# Binding a charged helical surface on a GGDEF domain protein

This site, on a GGDEF domain-containing protein from an unclassified Blautia, posed a problem of mixed chemistry. Exposed leucine, isoleucine and phenylalanine side chains lay among acidic and basic ones, so a binder had to cover nonpolar surface while leaving the neighbouring charges paired or in water. All structures and outcomes here were computed rather than measured, with each mutation judged by its effect on a predicted interface.

Target sequence: MLFKSYSEGEKKLEHLAFSDEVTGGINKLEFQIKYRKLCRKHIAEQYAIVMMDSVDFKIVNRNLGAKNGDKLLRYFYAVMAEALKEEDREFVTRTEMDHFFLCMKETNFQVIQERLNAIVREINTFQGMDLPKYKIRFRRGISFGDSSETDVTVIQDQARAALKNQK

Starting minibinder, 67 residues: MTDEEKEKYKSEFEQLAEENPGDGSYVKIIYSTFEAFKDTASPEKMAAILKALLDDDDDALLAALRQ

In silico complex, binder last:
């Protein structure tokens, strides 16, 4: 009992340190490492860093009950991750609450928006969810990679600023 | 890890960060990695992480973190 419990505790703590507890996906540390790799390969300029947050999450979460917020966030992550292509070095993380950052291999603003629109449409199908359907809207902020700036939080702050200017 | 091993690795991670003061994202990765695993990782995993950081090898770092 004690030995097994200790071993399982070690794995849980390592999982929390390396992955997002809510979504089971990559966390901000892995997002930074992957982004830094793009910079070191001198290809970060081929990528958009996109912030998304939901307009209605608190209202929808309240209506679904307290337990279902994490399930909804996990669903958002799953749809976003499925729309991204690992073979193109695309990835997504959730940093807090309903804030998501996507790294997408796109430089054309219209194509980026069309891909984000498709993600939002898929989210709004609620396919595979045992929850009432709601209309989920996302705010979005777009910035672009810069191989001379390896600190991803700088690029993320630019995306956040762009997101807030769309009011 | 023992307390002595934790202190050894703390010193090595701190030295690595001190040797790279102009690379803020790398310094953040060094400290974040030590803090995330100092209490749970085996000495072997910490050695692999440290080696990947010393080699400045992001692929090796991701592999070591996933072990």

In the starting model, binder helices 2 and 4 covered target F18, L29 and I33. Binder D23, D56, D58 and D59 faced a basic patch formed by target R36, K37 and R40, while the loop after helix 2 lay against target L13 and E14. Each design was made from the best one so far, called the baseline, and compared with it.

## 1. I29V, S32H and F37W

All three mutations fell in helix 2, where binder I29 had rested against target Q32 and I33, S32 against target L29, and F37 against target E14. Predicted binding was much weaker. No reliable bound arrangement emerged, so there were no new contacts to interpret. Shrinking one side chain while enlarging two others may have spoiled the fit of the helix.

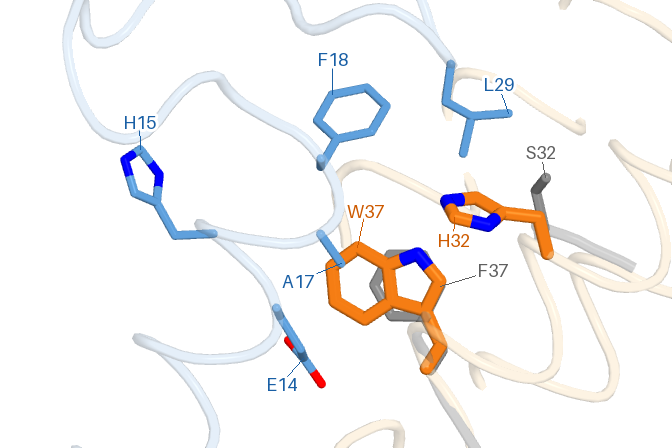
F37W and S32H laid onto the baseline pose near target E14, A17, F18 and L29, with old side chains gray, new ones orange and target residues blue. Each close-up shows one of several predicted models, with close polar atoms joined by dashes; the discussion ignores those that don't recur across predictions.

## 2. I29D, T40H and D56Q

Binder I29 changed along with two loop residues: T40, which touched target L13 and E14, and D56, which formed salt bridges with target R36 and R40. The result was a large predicted loss, and the binder could not be placed with confidence. Burying a carboxylate and removing a paired charge were both plausible costs, though neither was tested alone.

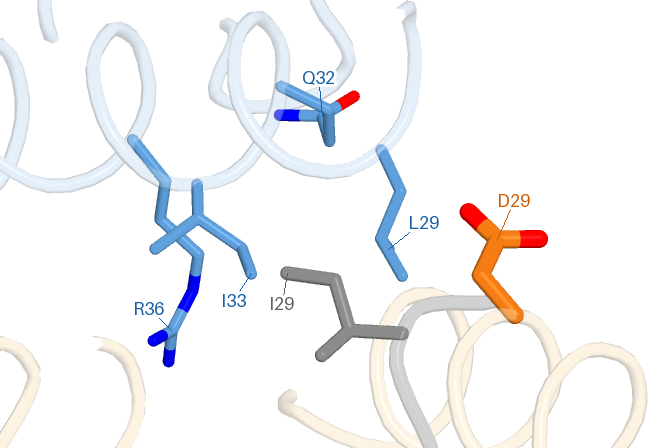
I29D overlaid on the baseline pose beside target L29, Q32, I33 and R36.

## 3. L65I

Binder L65, in helix 4, lay against target F18. Exchanging it for its isomer was predicted to diminish binding and left the pose uncertain. Isoleucine branches nearer the backbone, so it may have met the aromatic ring less well or suited the helix less.

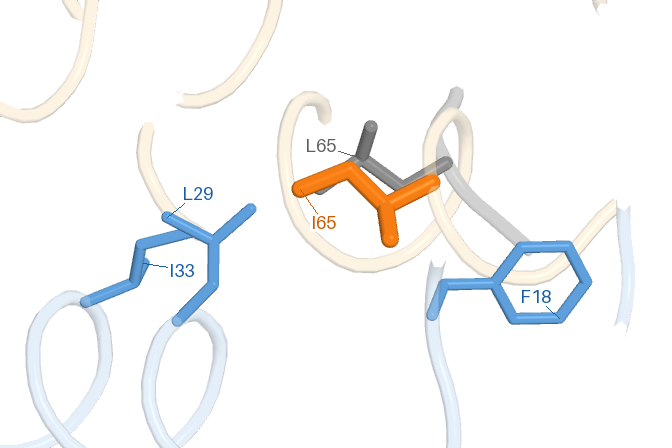
L65I with target F18, L29 and I33.

## 4. R66I

The neighbouring binder R66 touched target F18 and paired with E30, although it also sat near the like charge of K34. With isoleucine, predicted binding was greatly reduced, and no dependable complex was obtained. Arginine's reach and salt bridge probably outweighed any repulsion from the lysine.

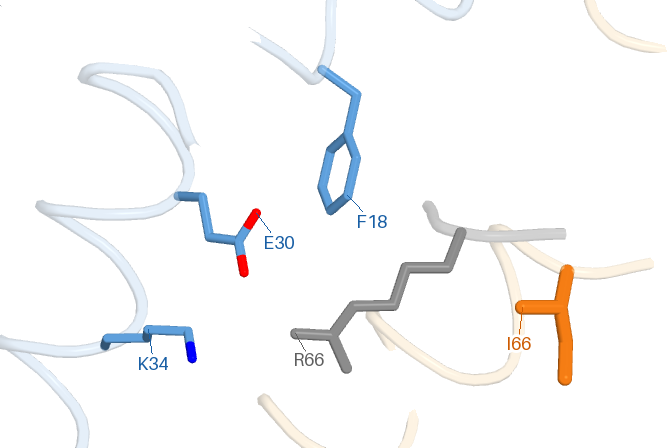
R66I placed on the baseline pose near target F18, E30 and K34.

## 5. I29Y, T33K and R66F

Aromatic rings replaced binder I29, which met target Q32 and I33, and R66, the partner of target E30. Lysine replaced T33, which grazed target L29 from helix 2. The combination was predicted to be very damaging. Without a credible pose, the candidate causes could not be separated: crowding, a charge beside leucine, and a missing salt bridge.

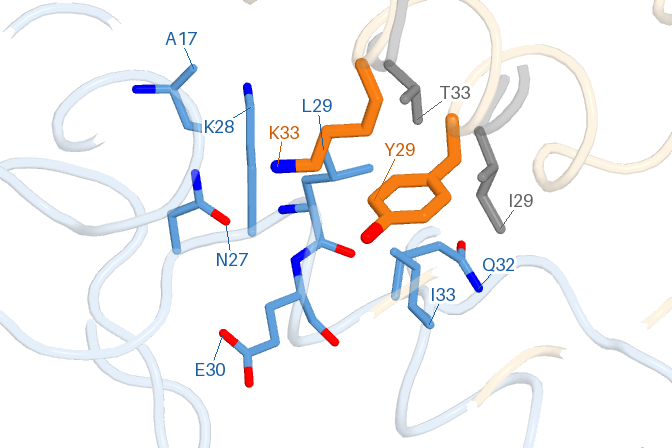
I29Y and T33K superimposed on the baseline pose around target L29, E30, Q32 and I33.

## 6. T33I

Binder T33, only lightly in touch with target L29, became isoleucine. Predicted binding was weaker, and the binder's placement was unresolved. A nonpolar group beside leucine was chemically reasonable, and the contacts did not explain the loss.

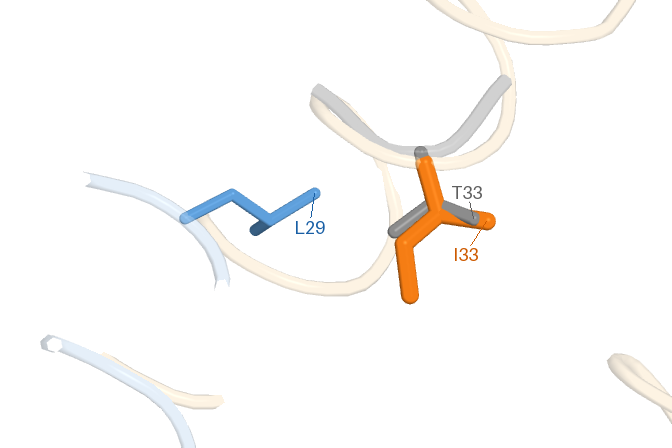
T33I next to target L29.

## 7. A41L

Binder A41, in the loop after helix 2, just brushed target E14. Leucine brought a large predicted loss, with no well-defined complex. The loop may have lacked room for a bulkier group beside the glutamate.

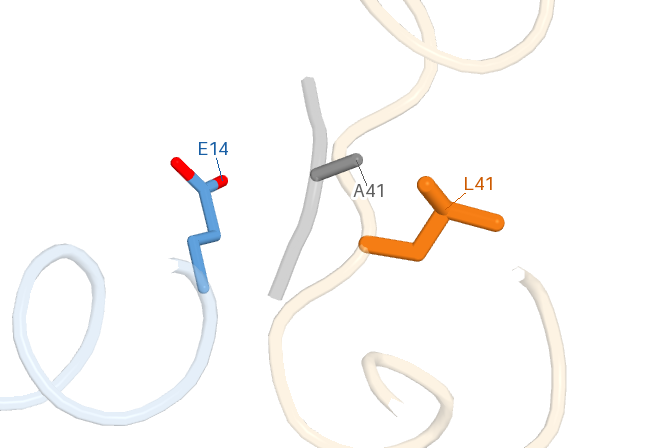
A41L laid onto the baseline pose beside target E14.

## 8. Y26F, T33I and T40V

Each mutation removed a hydroxyl. Binder Y26, in helix 2, had leaned on target R36, T33 had skimmed target L29, and T40 had met target L13 and E14. Together they were predicted to boost binding, and this design became the baseline.

F26 and V40 kept the same partners, while binder I33 now packed against target L29. Elsewhere, binder S42 gained a backbone hydrogen bond to target E14, and binder K28 and L62 gained packing against target D151 and K34, respectively. Better nonpolar coverage was a likely reason. Since T33I alone had been unfavourable, either its effect depended on its companions or they outweighed it.

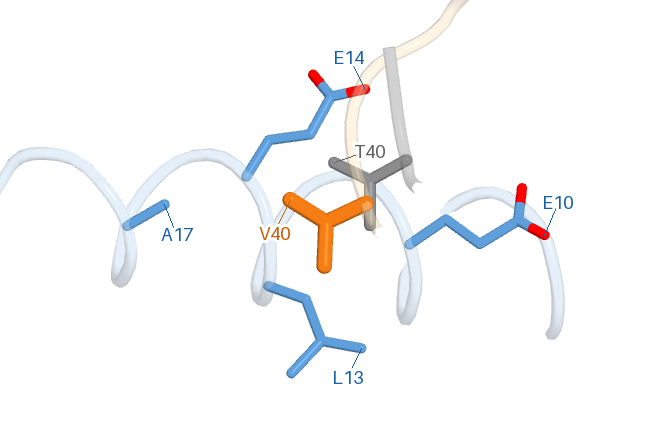
T40V among target E10, L13, E14 and A17.

## 9. L54K

Binder L54, in helix 3, had no lasting contact with the target. Lysine there gave a large predicted gain and was carried forward. It made no steady contact either, and binder L62 lost its packing against target K34, so the contacts did not account for the gain. An effect on the binder's own fold or charge balance was possible.

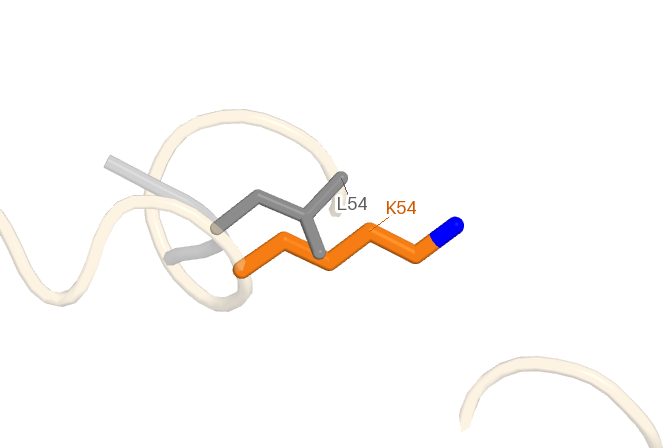
L54K, with no target residue near enough to be drawn.

## 10. V40A, K45R and L62V

Binder V40 covered target L13 and E14, K45 in helix 3 formed a salt bridge with E14, and L62 in helix 4 lay against target E30 and I33. Predicted binding became much weaker.

A40 reached only L13, R45 had no steady partner, and V62 scarcely met the target. Binder F37 also lost its contact with target A17, and S42 its hydrogen bond. Each mutation preserved chemical class, which suggested that length and shape mattered too.

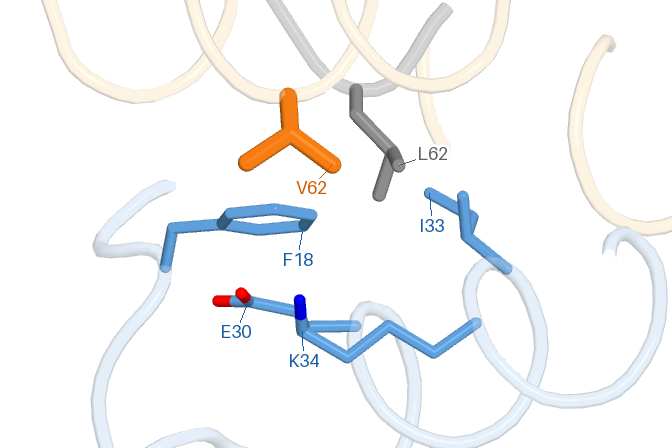
L62V facing target F18, E30, I33 and K34.

## 11. F26M, D58E and L62R

Binder F26 rested on target R36, D58 in helix 4 paired with target R36 and R40, and L62 covered target E30 and I33. These mutations were predicted to diminish binding sharply, and gave no trustworthy pose. An arginine over nonpolar surface near target K34 was one possible cause.

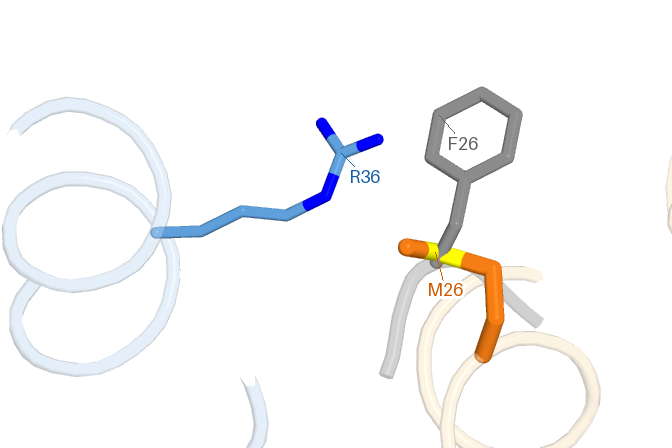
F26M overlaid on the baseline pose beside target R36.

## 12. V40T

This mutation restored the original threonine in place of binder V40, which touched target L13 and E14. A large predicted loss followed. T40 kept E14 but lost L13, and the S42 backbone hydrogen bond disappeared; added packing by binder D58 and L62 did not compensate.

Threonine and valine have nearly the same shape, so this comparison isolated a hydroxyl against a methyl group. The methyl apparently suited target L13 better, suggesting that T40V had contributed in design 8.

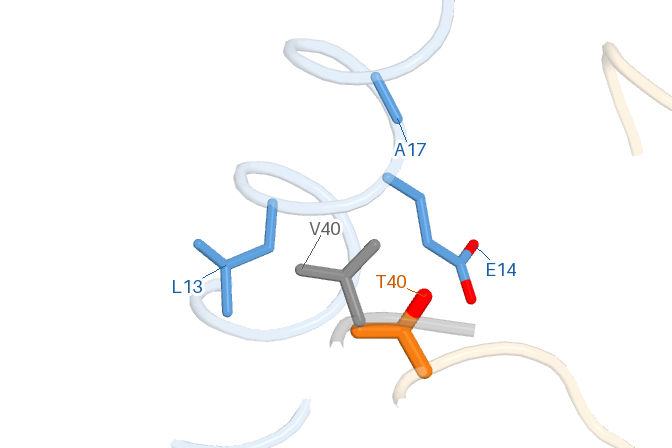
V40T with target L13, E14 and A17.

## 13. S11D, S25G and A36N

Binder S11, in helix 1, had no steady target contact. In helix 2, S25 hydrogen-bonded to target T150 and touched D151, while A36 barely reached target A17. Predicted binding was improved, and all three mutations entered the baseline.

G25 bonded to T150 through its backbone, N36 bonded to the backbone of A17, and D11 stayed out of contact. Binder D23 and K28 gained hydrogen bonds to target T150 and T153, respectively. Glycine may have allowed a closer approach, but no single mutation could be credited.

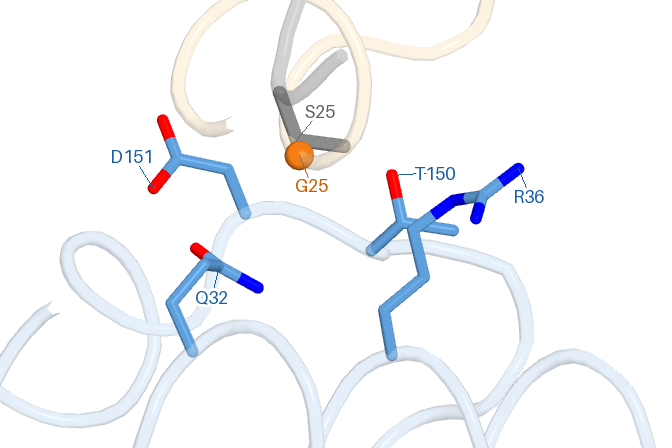
S25G near target Q32, R36, T150 and D151.

## 14. D59E

Binder D59, in helix 4, formed a salt bridge with target K37. Lengthening it left predicted binding essentially unchanged, and the baseline kept aspartate. E59 had no steady target contact, implying that this bridge contributed little, as is common for ion pairs exposed to water.

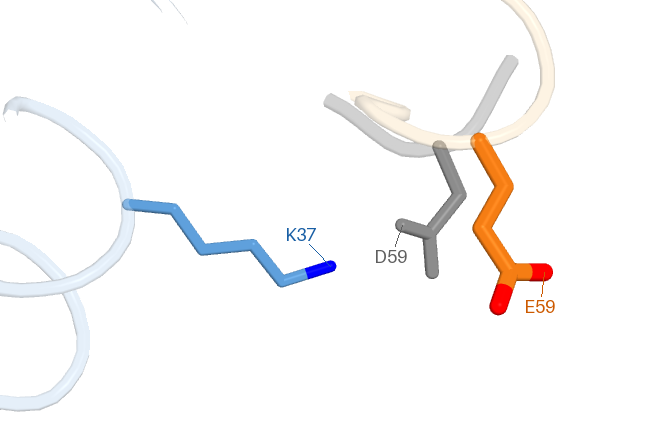
D59E beside target K37.

## 15. I29L

Binder I29 now lay against target Q32, I33 and R36. Leucine was predicted to be damaging. It touched target L29 instead of R36, and binder N36 lost its hydrogen bond to target A17. The altered branching may have shifted how helix 2 sat.

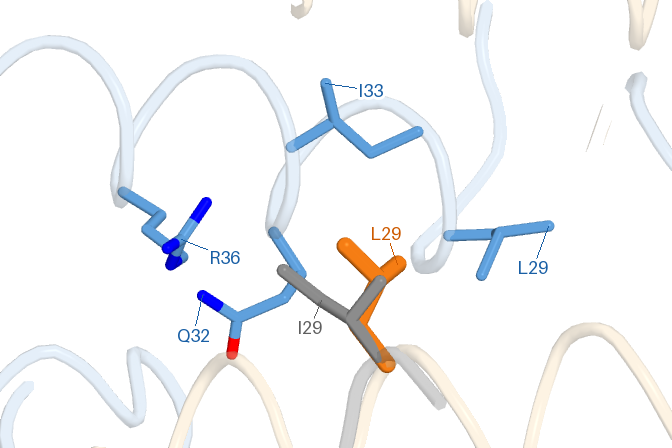
I29L among target L29, Q32, I33 and R36.

## 16. S42F, L62I and L65R

Binder loop residue S42 no longer had a steady partner, L62 touched target F18, E30 and I33, and L65 also met F18. Predicted binding was far weaker, with no convincing bound arrangement. Disturbing both leucines around F18 was a plausible cause, though the new ring in the loop could also have contributed.

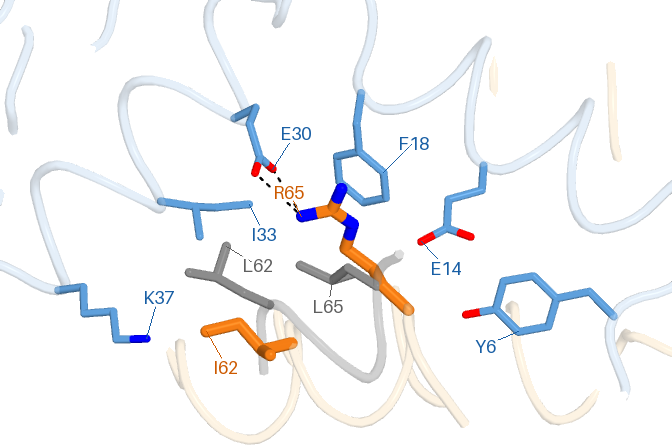
L65R and L62I with nearby target residues, including F18, E30 and I33.

## The resulting binder

Design 13 was the best overall, with predicted binding much stronger than at the start and a confidently modelled interface. It carried S11D, S25G, Y26F, T33I, A36N, T40V and L54K.

Final sequence: MTDEEKEKYKDEFEQLAEENPGDGGFVKIIYSIFENFKDVASPEKMAAILKALKDDDDDALLAALRQ

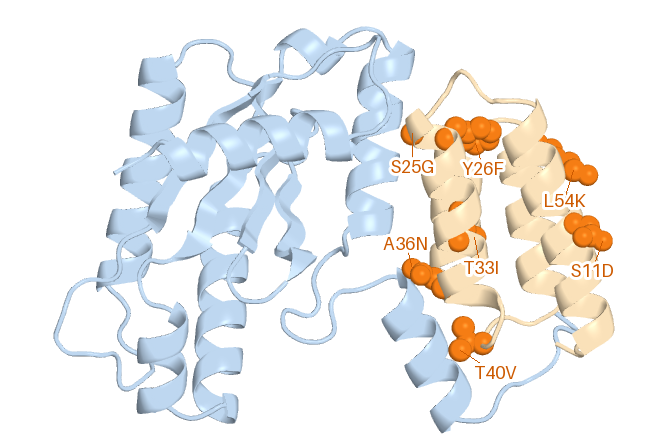
The final complex, with the target pale blue, the binder pale orange and side chains that differ from the start as orange spheres.

## What this target wanted from a binder

The predictions favored closely fitted nonpolar side chains: binder I29, I33, L61 and L62 over target L29 and I33, binder F37, L62 and L65 around target F18, and binder V40 against target L13. Single mutations gave the clearest evidence, favoring valine over threonine at binder position 40, isoleucine over leucine at 29, and leucine over isoleucine at 65.

Around this core, the favored design matched the target's charges. Binder D23, D56 and D58 paired with the target's R36 and R40 patch, K28 with target D151, K45 with target E14, and R66 with target E30. Binder G25 and N36 supplied hydrogen bonds, position 59 tolerated either acid, and lysine was preferred to leucine at 54 despite making no steady contact.

The predictions argued against leucine at binder position 41 and isoleucine at 66. Designs that put charges at 29, 33, 62 or 65 also fared poorly, though always alongside other mutations.